# Substitutions in a minibinder against the transcriptional repressor NrdR

The starting design was a helical minibinder of 93 residues with no confident pose on its target, the transcriptional repressor NrdR from Gammaproteobacteria. All structures and binding outcomes described here were computed, not measured.

Target: MYCPFCHAEETKVVDSRLVADGAQVRRRRECLECHERFTTFETAELIMPLIIKRDGRREPFHIDNLRSGMLRALEKRPVSVDDLEKAIISITEEIRRRGEREIDSQVVGELVMKELFRLDHVAYVRFASVYKRFKDVSDFRQTIDQMKNEDKEKS

Starting design: MDENLVKIMRKYVKKMSPEMKKFLKEKMKKVANASPEEARELLKELDEFFQEEGNDFGSVIAPAMYNFAQDPERFKEAVKIARELVKIIDELQ

This is the structural model for those sequences.
């Protein structure tokens, strides 16, 4: 690791400790040239890819948006929270297994549809009905919420 | 046509009463030949019917097709679904 003070190419580790319940490695480093000491933290980068939106924009993958969208598709359906969470883990693991830095939102939607088909066919149809328009789980949730509000206002 | 959607439609249409199948077929024939505006009205009527009958599948497919009929690019999907439902009902008779 380069020295942040003099940009020498070699620094040495003089101490290492596990911190944050083992989630991070704290290291003290010393530059071999200028002898300045500094601290670094090593954390596992659980990189979720950026989602390529329909319009070409990139945004971070947010698991809470995935969960919320699937909850909306499964509303009033006989599917346990445990089965929902297992499906979310399966989708997240498949996305990570691909190892891509960017993923088309259509791929995420297809993974969601695969899990919903297994979990509940009514939820699958509900999700599929709006998916092609927005190709994003967060957009699906918002679309369904807006439709319900419009129906209530008109009745 | 999405093969999973066809499997679902076949499964749930098979469970419908003869009266529900007849009503669905008549409405889907009209949707398949309707303008988008006419199709939306027919699908709203169909949704109301399935809501009153308490049919879970019908209460989802009618709003789904309504959403397709709101978008000119997606209206062809509503027509495809309507034609497939008619075909499924005919095959089960």

Each variant was built on the working design, the best so far, and compared with it. Every substitution was in the binder, and NrdR residues are labelled as the target's.

## Ile8 to Ala, Phe68 to Val

Alanine went in place of Ile8 in helix 1, and valine in place of Phe68 in helix 4. Neither old residue had assignable contacts. Predicted affinity for the target worsened, and the starting design was kept. The variant also lacked a reliable pose, so no contact explained the cost of shrinking these hydrophobic side chains.

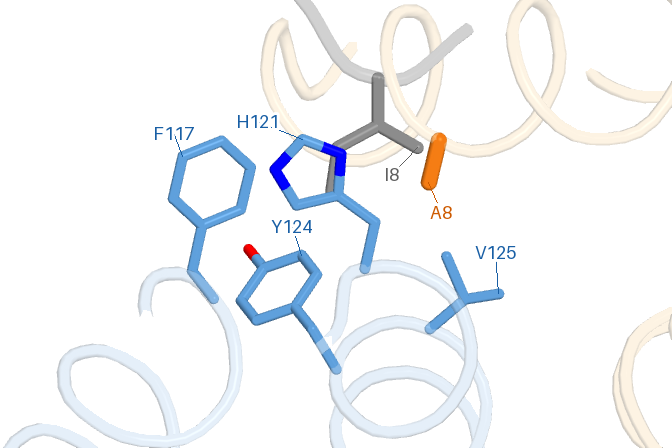
Alanine in place of Ile8 near target Phe117, His121, Tyr124 and Val125, with the old side chain gray, the new one orange and target residues blue. These views use one predicted model apiece and draw its polar contacts as dashes; a bond that most other predictions lack is treated as absent in the text.

## Tyr12 to Glu

Glutamate went in place of Tyr12, a helix 1 residue with no known partners. Following this substitution, the modelled complex was more stable, and the variant became the working design. The binder now had a defined pose, but Glu12 made no consistent contact with the target, leaving the gain unexplained.

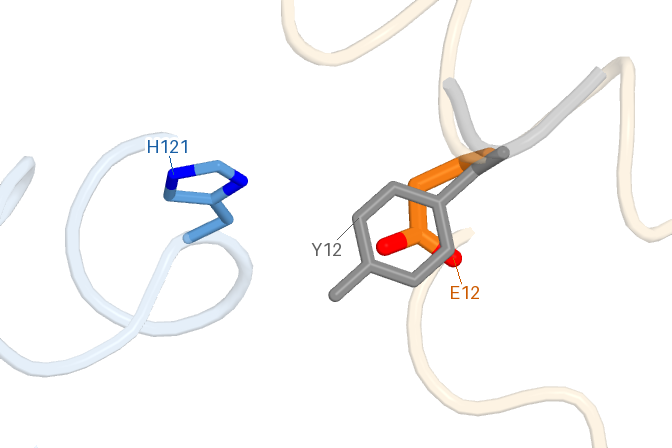
Glutamate in place of Tyr12, with target His121.

## Asn4 to His, Ile8 to Met, Pro63 to Arg, Phe68 to Met

Helix 1 received histidine in place of Asn4 and methionine in place of Ile8. Both old residues had rested on target Phe117 and Tyr124, with Ile8 also reaching target His121 and Val125. Helix 4 received arginine in place of Pro63, which had grazed target Met147, and methionine in place of Phe68, which had touched target Ser129.

The prediction placed this variant far below the working design, and it was dropped. No dependable pose remained. Disturbing the largely aromatic patch around position 8 may have contributed, but no substitution was isolated.

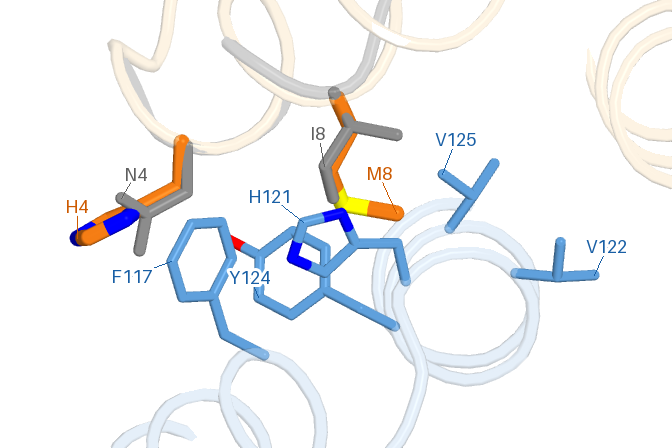
Methionine at 8 and histidine at 4, laid onto the earlier pose near target Phe117, His121, Tyr124 and Val125.

## Asp2 to His, Asp56 to Glu, Asp71 to Leu, Glu73 to Phe

This variant had histidine in place of Asp2, glutamate in place of Asp56, leucine in place of Asp71 and phenylalanine in place of Glu73. Loop residue Asp2 had hydrogen-bonded to target Tyr124. Asp56 in helix 4 and Asp71 in a loop had formed salt bridges with target Arg77 and Arg133, respectively. Glu73 in helix 5 had no regular partner.

Per the model, recognition of the target was probably severely impaired, and the set was discarded. The binder no longer settled in place, perhaps because it had lost acidic groups beside a basic stretch of the target.

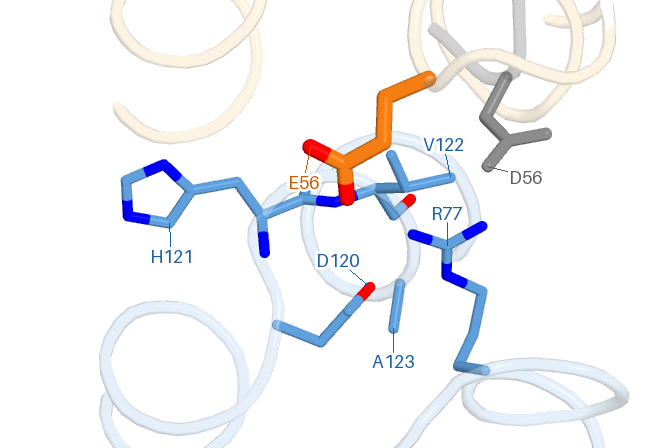
Glutamate in place of Asp56, laid onto the earlier pose near target Arg77 and Val122.

## Asn67 to Leu

Leucine went in place of Asn67, which had no lasting target contact from helix 4. Predicted affinity fell sharply, and asparagine stayed. The pose became uncertain, although no direct contact of the old residue could account for that.

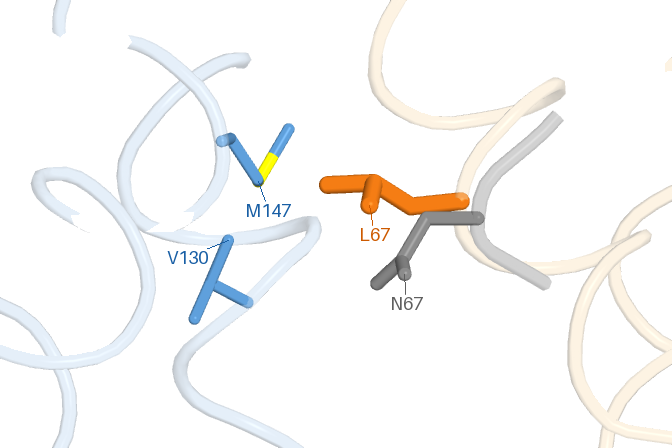
Leucine in place of Asn67, laid onto the earlier pose near target Val130 and Met147.

## Val60 to Ala, Phe68 to Tyr

Helix 4 took alanine in place of Val60, which had packed against target Val122, Val125 and Arg126, and tyrosine in place of Phe68, which had lain on target Ser129. The computed complex became more stable, and both were carried forward.

Ala60 kept only target Val125, while Tyr68 met target Arg133. Binder Asp2 gained a salt bridge to target Lys132, and Asp56 reached target Val122. Binder Ile61 picked up target Val125 as Leu5 lost it. A smaller residue at 60 may have let the helix reseat, though the two effects were not separated.

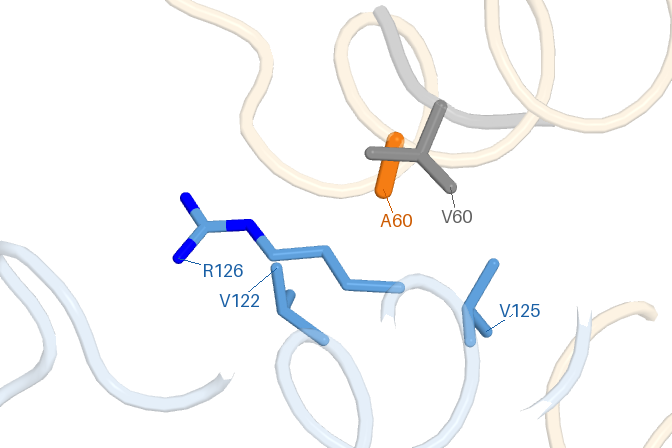
Alanine in place of Val60, with target Val122, Val125 and Arg126.

## Asn4 to Arg, Pro63 to Gln, Asn67 to Leu, Arg74 to His

Arginine went in place of Asn4, glutamine in place of Pro63, leucine in place of Asn67 and histidine in place of Arg74. Asn4 had touched target Phe117 and Tyr124, while Pro63 and Asn67 had no stable partners. Arg74 in helix 5 had pressed against the like-charged target Arg133. The model ranked this variant above the working design, which it replaced.

Arg4 kept both aromatic contacts, reached target Lys114 and formed a salt bridge with target Glu110. Gln63 brushed target Met147. Leu67 settled against target Ser129, Val130, Arg133 and Phe134, with a backbone hydrogen bond to that arginine. His74 retained its contact without the full positive charge. Binder Gln70 hydrogen-bonded to target Arg133, and binder Glu77 paired with target Lys132 as Asp2 lost its salt bridge.

Better charge matching and hydrophobic burial were both plausible causes. Leucine at 67 had fared badly alone, so its effect apparently depended on the surrounding sequence.

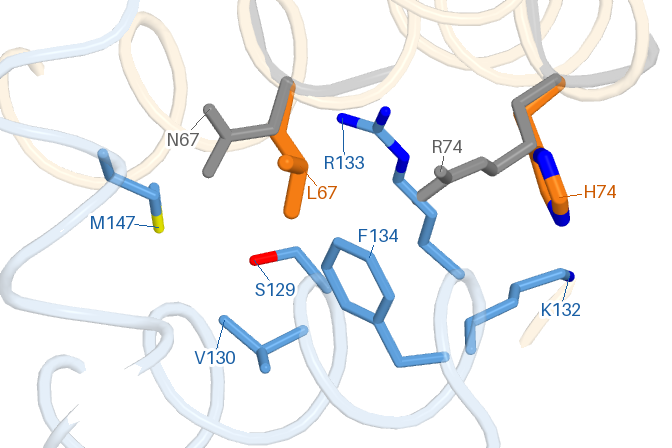
Leucine at 67 and histidine at 74, with the old binder laid onto the new pose near target Val130, Arg133 and Phe134.

## Leu67 to Ala

Alanine went in place of Leu67, which had lain against target Ser129, Val130, Arg133 and Phe134. Per the model, recognition probably remained intact, and the working design kept leucine. Ala67 only skimmed target Met147. Binder Ile61 regained target Val125, and Gln70 switched from target Arg133 to Glu150. Despite its broad contacts, the leucine seemed dispensable here.

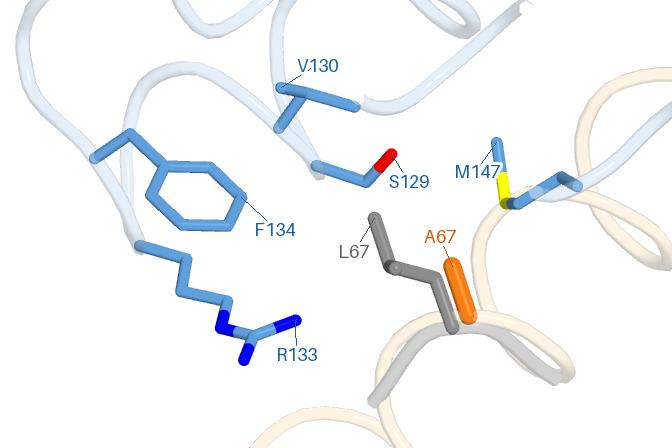
Alanine in place of Leu67, with target Ser129, Val130, Arg133, Phe134 and Met147.

## Ala64 to Leu

Leucine went in place of Ala64 in helix 4, which had lightly touched target Val125 and Ser129. Predicted affinity worsened, so alanine was retained. Leu64 packed on both residues, but binder Leu67, Tyr68 and His74 lost contacts with target Val130, Ser129 and Arg133, respectively. The extra bulk probably held this part of the binder away from the surface.

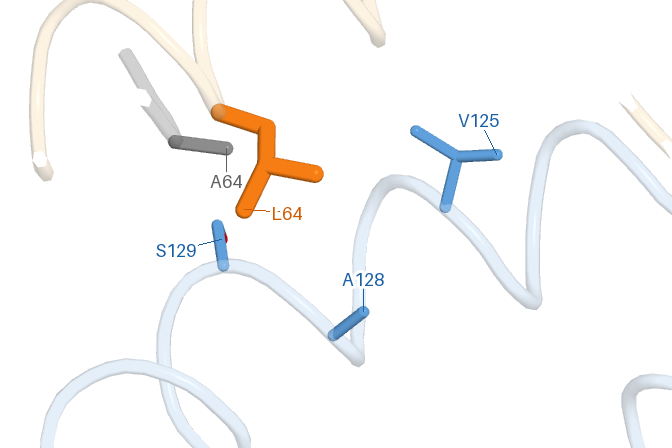
Leucine in place of Ala64, with target Val125, Ala128 and Ser129.

## Ile8 to Asp, Asp56 to Glu, Ala64 to Val, Gln70 to Glu

This variant carried aspartate in place of Ile8, glutamate in place of Asp56, valine in place of Ala64 and glutamate in place of Gln70. Ile8 had occupied the target's aromatic patch, and Asp56 had engaged target Arg77 and Val122. Ala64 had grazed target Val125 and Ser129, and Gln70 had hydrogen-bonded to target Arg133.

The modelled complex was far less stable, and none was kept. No convincing pose emerged. Burying a charge at 8 and crowding position 64 were both possible causes.

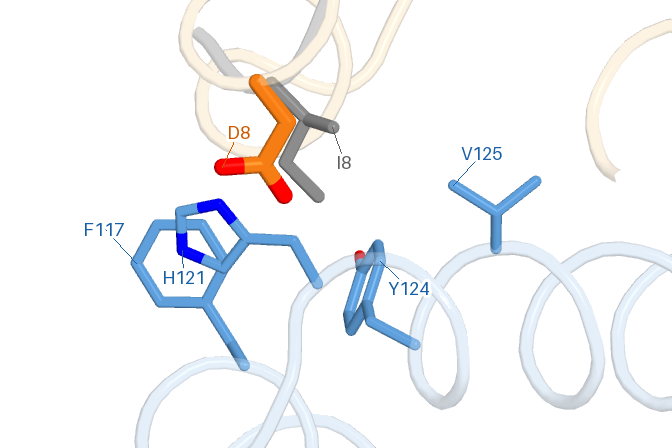
Aspartate in place of Ile8, laid onto the earlier pose near target Phe117, His121, Tyr124 and Val125.

## Ile61 to Ala, Tyr66 to Gln

Helix 4 received alanine in place of Ile61, which had just reached target Val125, and glutamine in place of Tyr66, which had no steady partner. The prediction came out about level with the working design, which stood. The new residues contacted the target as little as the old ones. Binder Asp2 regained target Lys132 while Ile8, Asp56 and Glu77 each lost a packing contact, shifts that may have balanced out.

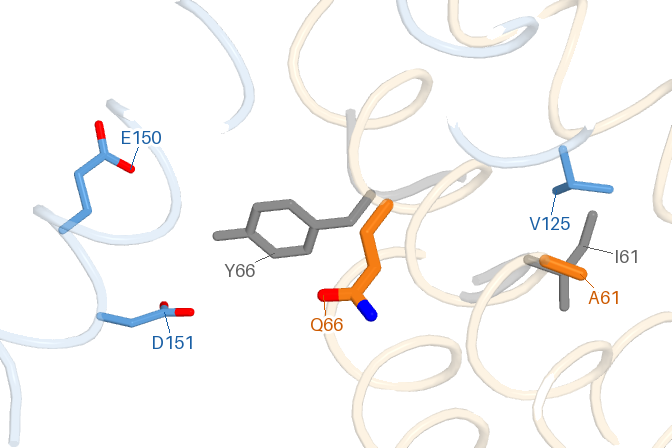
Glutamine at 66 and alanine at 61, with target Val125, Glu150 and Asp151.

## Lys14 to Pro

Proline went in place of Lys14, a helix 1 residue without consistent target contact. Per the model, this probably enhanced recognition, and it entered the working design. Pro14 had no partner either, but the salt bridge with target Lys132 passed from binder Glu77 to Asp2. Proline restricts the backbone and might have adjusted helix 1, though the contacts did not establish a cause.

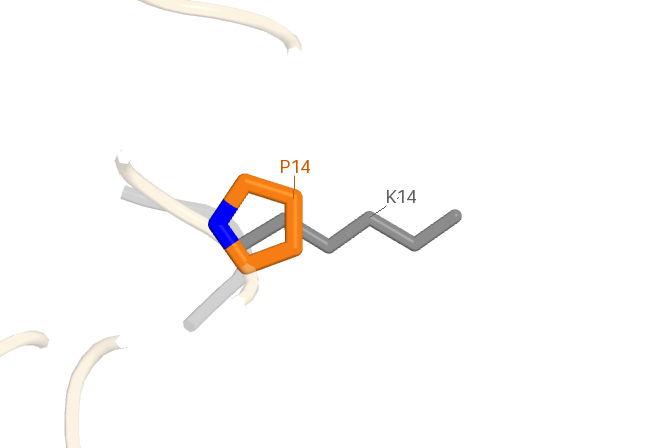
Proline in place of Lys14, with no target residue close enough to draw.

## Lys30 to Gln, Asp47 to Glu

Glutamine went in place of Lys30 in helix 2, and glutamate in place of Asp47 in helix 3. Neither old residue had engaged the target. Predicted affinity was maintained, and the pair was not adopted. Both positions stayed off the interface, which probably explained the tolerance.

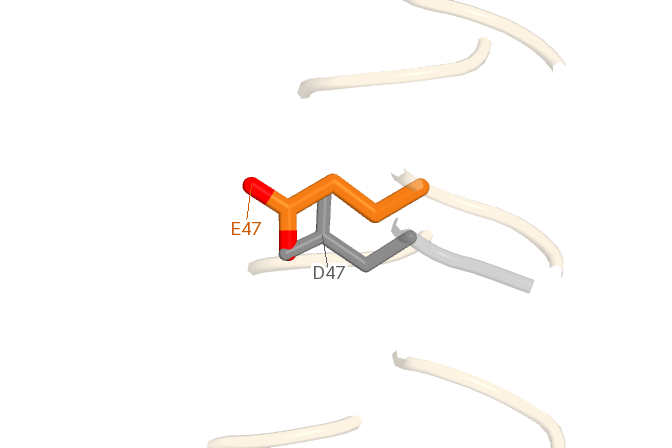
Glutamate in place of Asp47, with no target residue within drawing range.

## Ile8 to Glu, Leu67 to Ala

Glutamate went in place of Ile8, which had packed against target Phe117, His121, Tyr124 and Val125. Alanine went in place of Leu67, whose contacts now included target Met147 as well as Ser129, Val130, Arg133 and Phe134. The computed complex was much less stable, and the variant was set aside.

It had no trustworthy pose. Since alanine at 67 had been tolerated before Pro14 arrived, the likelier cause was the carboxylate at 8, which would be costly to bury against a largely nonpolar surface.

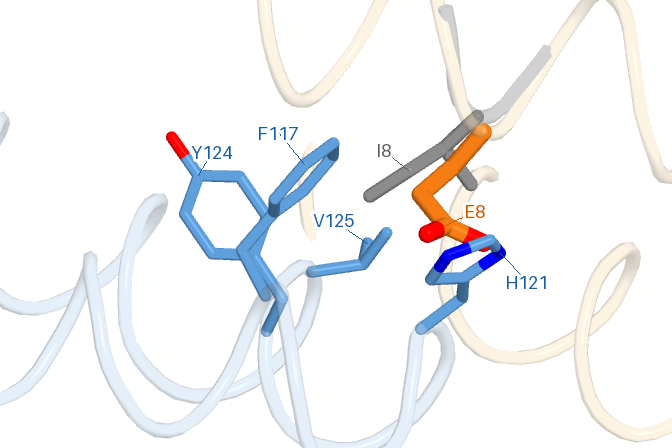
Glutamate in place of Ile8, laid onto the earlier pose near target Phe117, His121, Tyr124 and Val125.

## Lys11 to Glu

Glutamate went in place of Lys11, which had leaned on target His121 from helix 1. The model put it roughly level with the working design, and lysine remained. Glu11 touched the histidine only faintly, and binder Tyr68 gained target Lys132. The charge at 11 appeared to matter little.

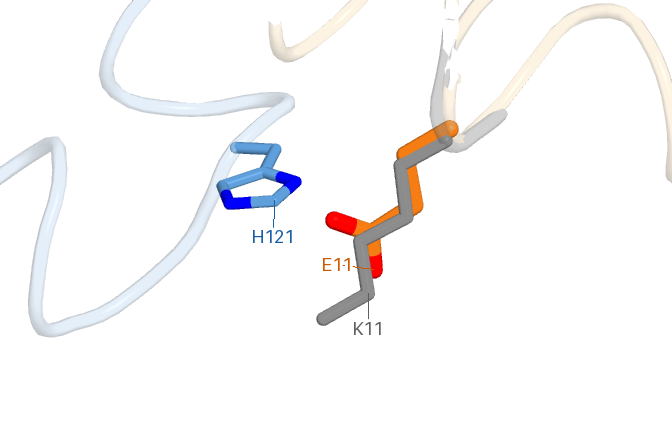
Glutamate in place of Lys11, with target His121.

## Arg4 to Lys, Ile8 to Val, Glu12 to Tyr, Ala64 to Asp

This variant had lysine in place of Arg4, valine in place of Ile8, tyrosine in place of Glu12 and aspartate in place of Ala64. Arg4 had paired with target Glu110 and touched target Lys114, Phe117 and Tyr124, beside Ile8 on the aromatic patch. Glu12 by now hydrogen-bonded to target His121, and Ala64 lay lightly on target Val125 and Ser129.

Per the model, recognition was probably greatly impaired, and the working design was kept. Lys4 lost target Glu110 and Lys114, Val8 lost target Tyr124, and Tyr12 packed on target His121 without the hydrogen bond. Asp64 packed on both its neighbours and hydrogen-bonded to target Ser129, but binder Leu67 lost target Val130 and Arg133. A looser helix 1 and crowding at 64 may both have contributed.

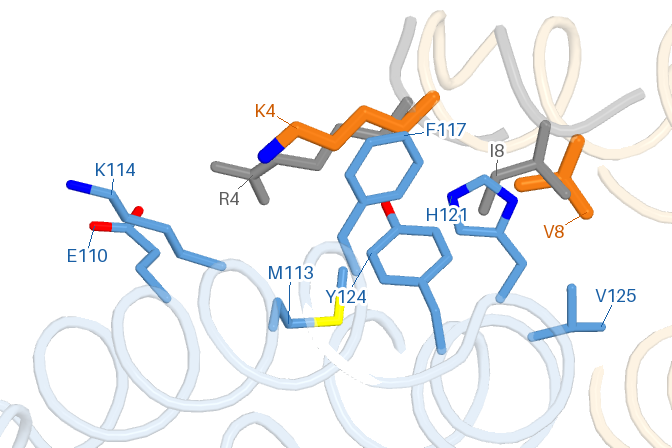
Lysine at 4 and valine at 8, with target Glu110, Lys114, Phe117, His121, Tyr124 and Val125.

## Asp56 to Ser

Serine went in place of Asp56, which had formed a salt bridge with target Arg77 and touched target Val122. Predicted affinity held steady, and aspartate was retained. Ser56 hydrogen-bonded to the arginine and kept the valine contact, suggesting that a short polar side chain sufficed.

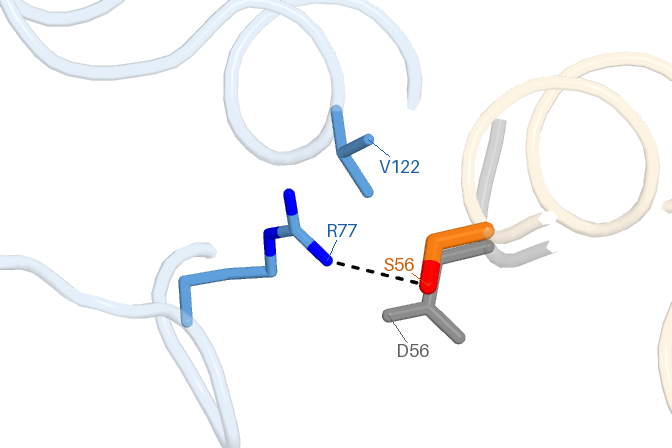
Serine in place of Asp56, with target Arg77 and Val122.

## Glu26 to Lys

Lysine went in place of Glu26, which had no regular target contact from helix 2. The modelled complex was about equally stable, and the working design was unchanged. Lys26 also stayed clear of the target, presumably why the charge reversal mattered so little.

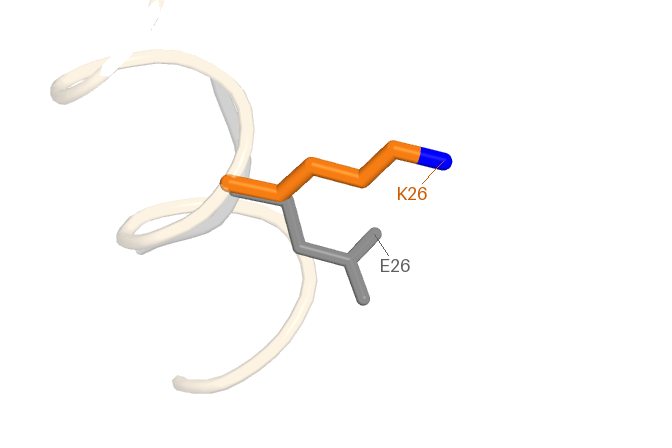
Lysine in place of Glu26, with no target residue near enough to show.

## The final design

The best design overall was the one that gained Pro14. It also carried Arg4, Glu12, Ala60, Gln63, Leu67, Tyr68 and His74, had a confident modelled interface, and ranked far above the start in the predictions.

Final design: MDERLVKIMRKEVPKMSPEMKKFLKEKMKKVANASPEEARELLKELDEFFQEEGNDFGSAIAQAMYLYAQDPEHFKEAVKIARELVKIIDELQ

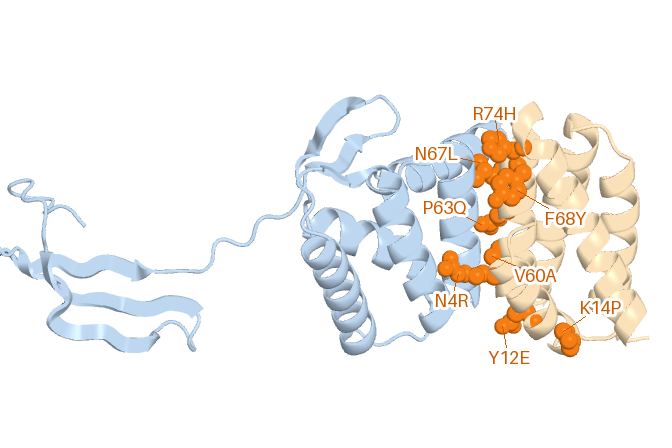
The whole final complex, with the target pale blue, the binder pale orange and side chains that differ from the start as orange spheres.

## What the predictions favored

On helix 1, the predictions favored hydrophobic isoleucine at 8 against target Phe117, His121, Tyr124 and Val125. Every variant replacing it fared worse, although each also carried other substitutions. Around it, Arg4 paired with target Glu110, Glu12 hydrogen-bonded to target His121, and Asp2 met target Tyr124 and Lys132. Glutamate at 12 and proline at 14 each helped as single substitutions.

On helix 4, the predictions favored a short polar residue at 56 for target Arg77, and small residues at 60 and 64 beside target Val125, which binder Phe57 also touched. Leu67 covered target Val130, Phe134 and Met147, but it hurt in an early background and later gave way to alanine without evident cost. Tyr68 rested on target Ser129, while Asp71 and His74 lay against target Arg133. The features to avoid appeared to be an acidic residue at 8, added bulk at 64 and, less certainly, a positive charge facing target Arg133.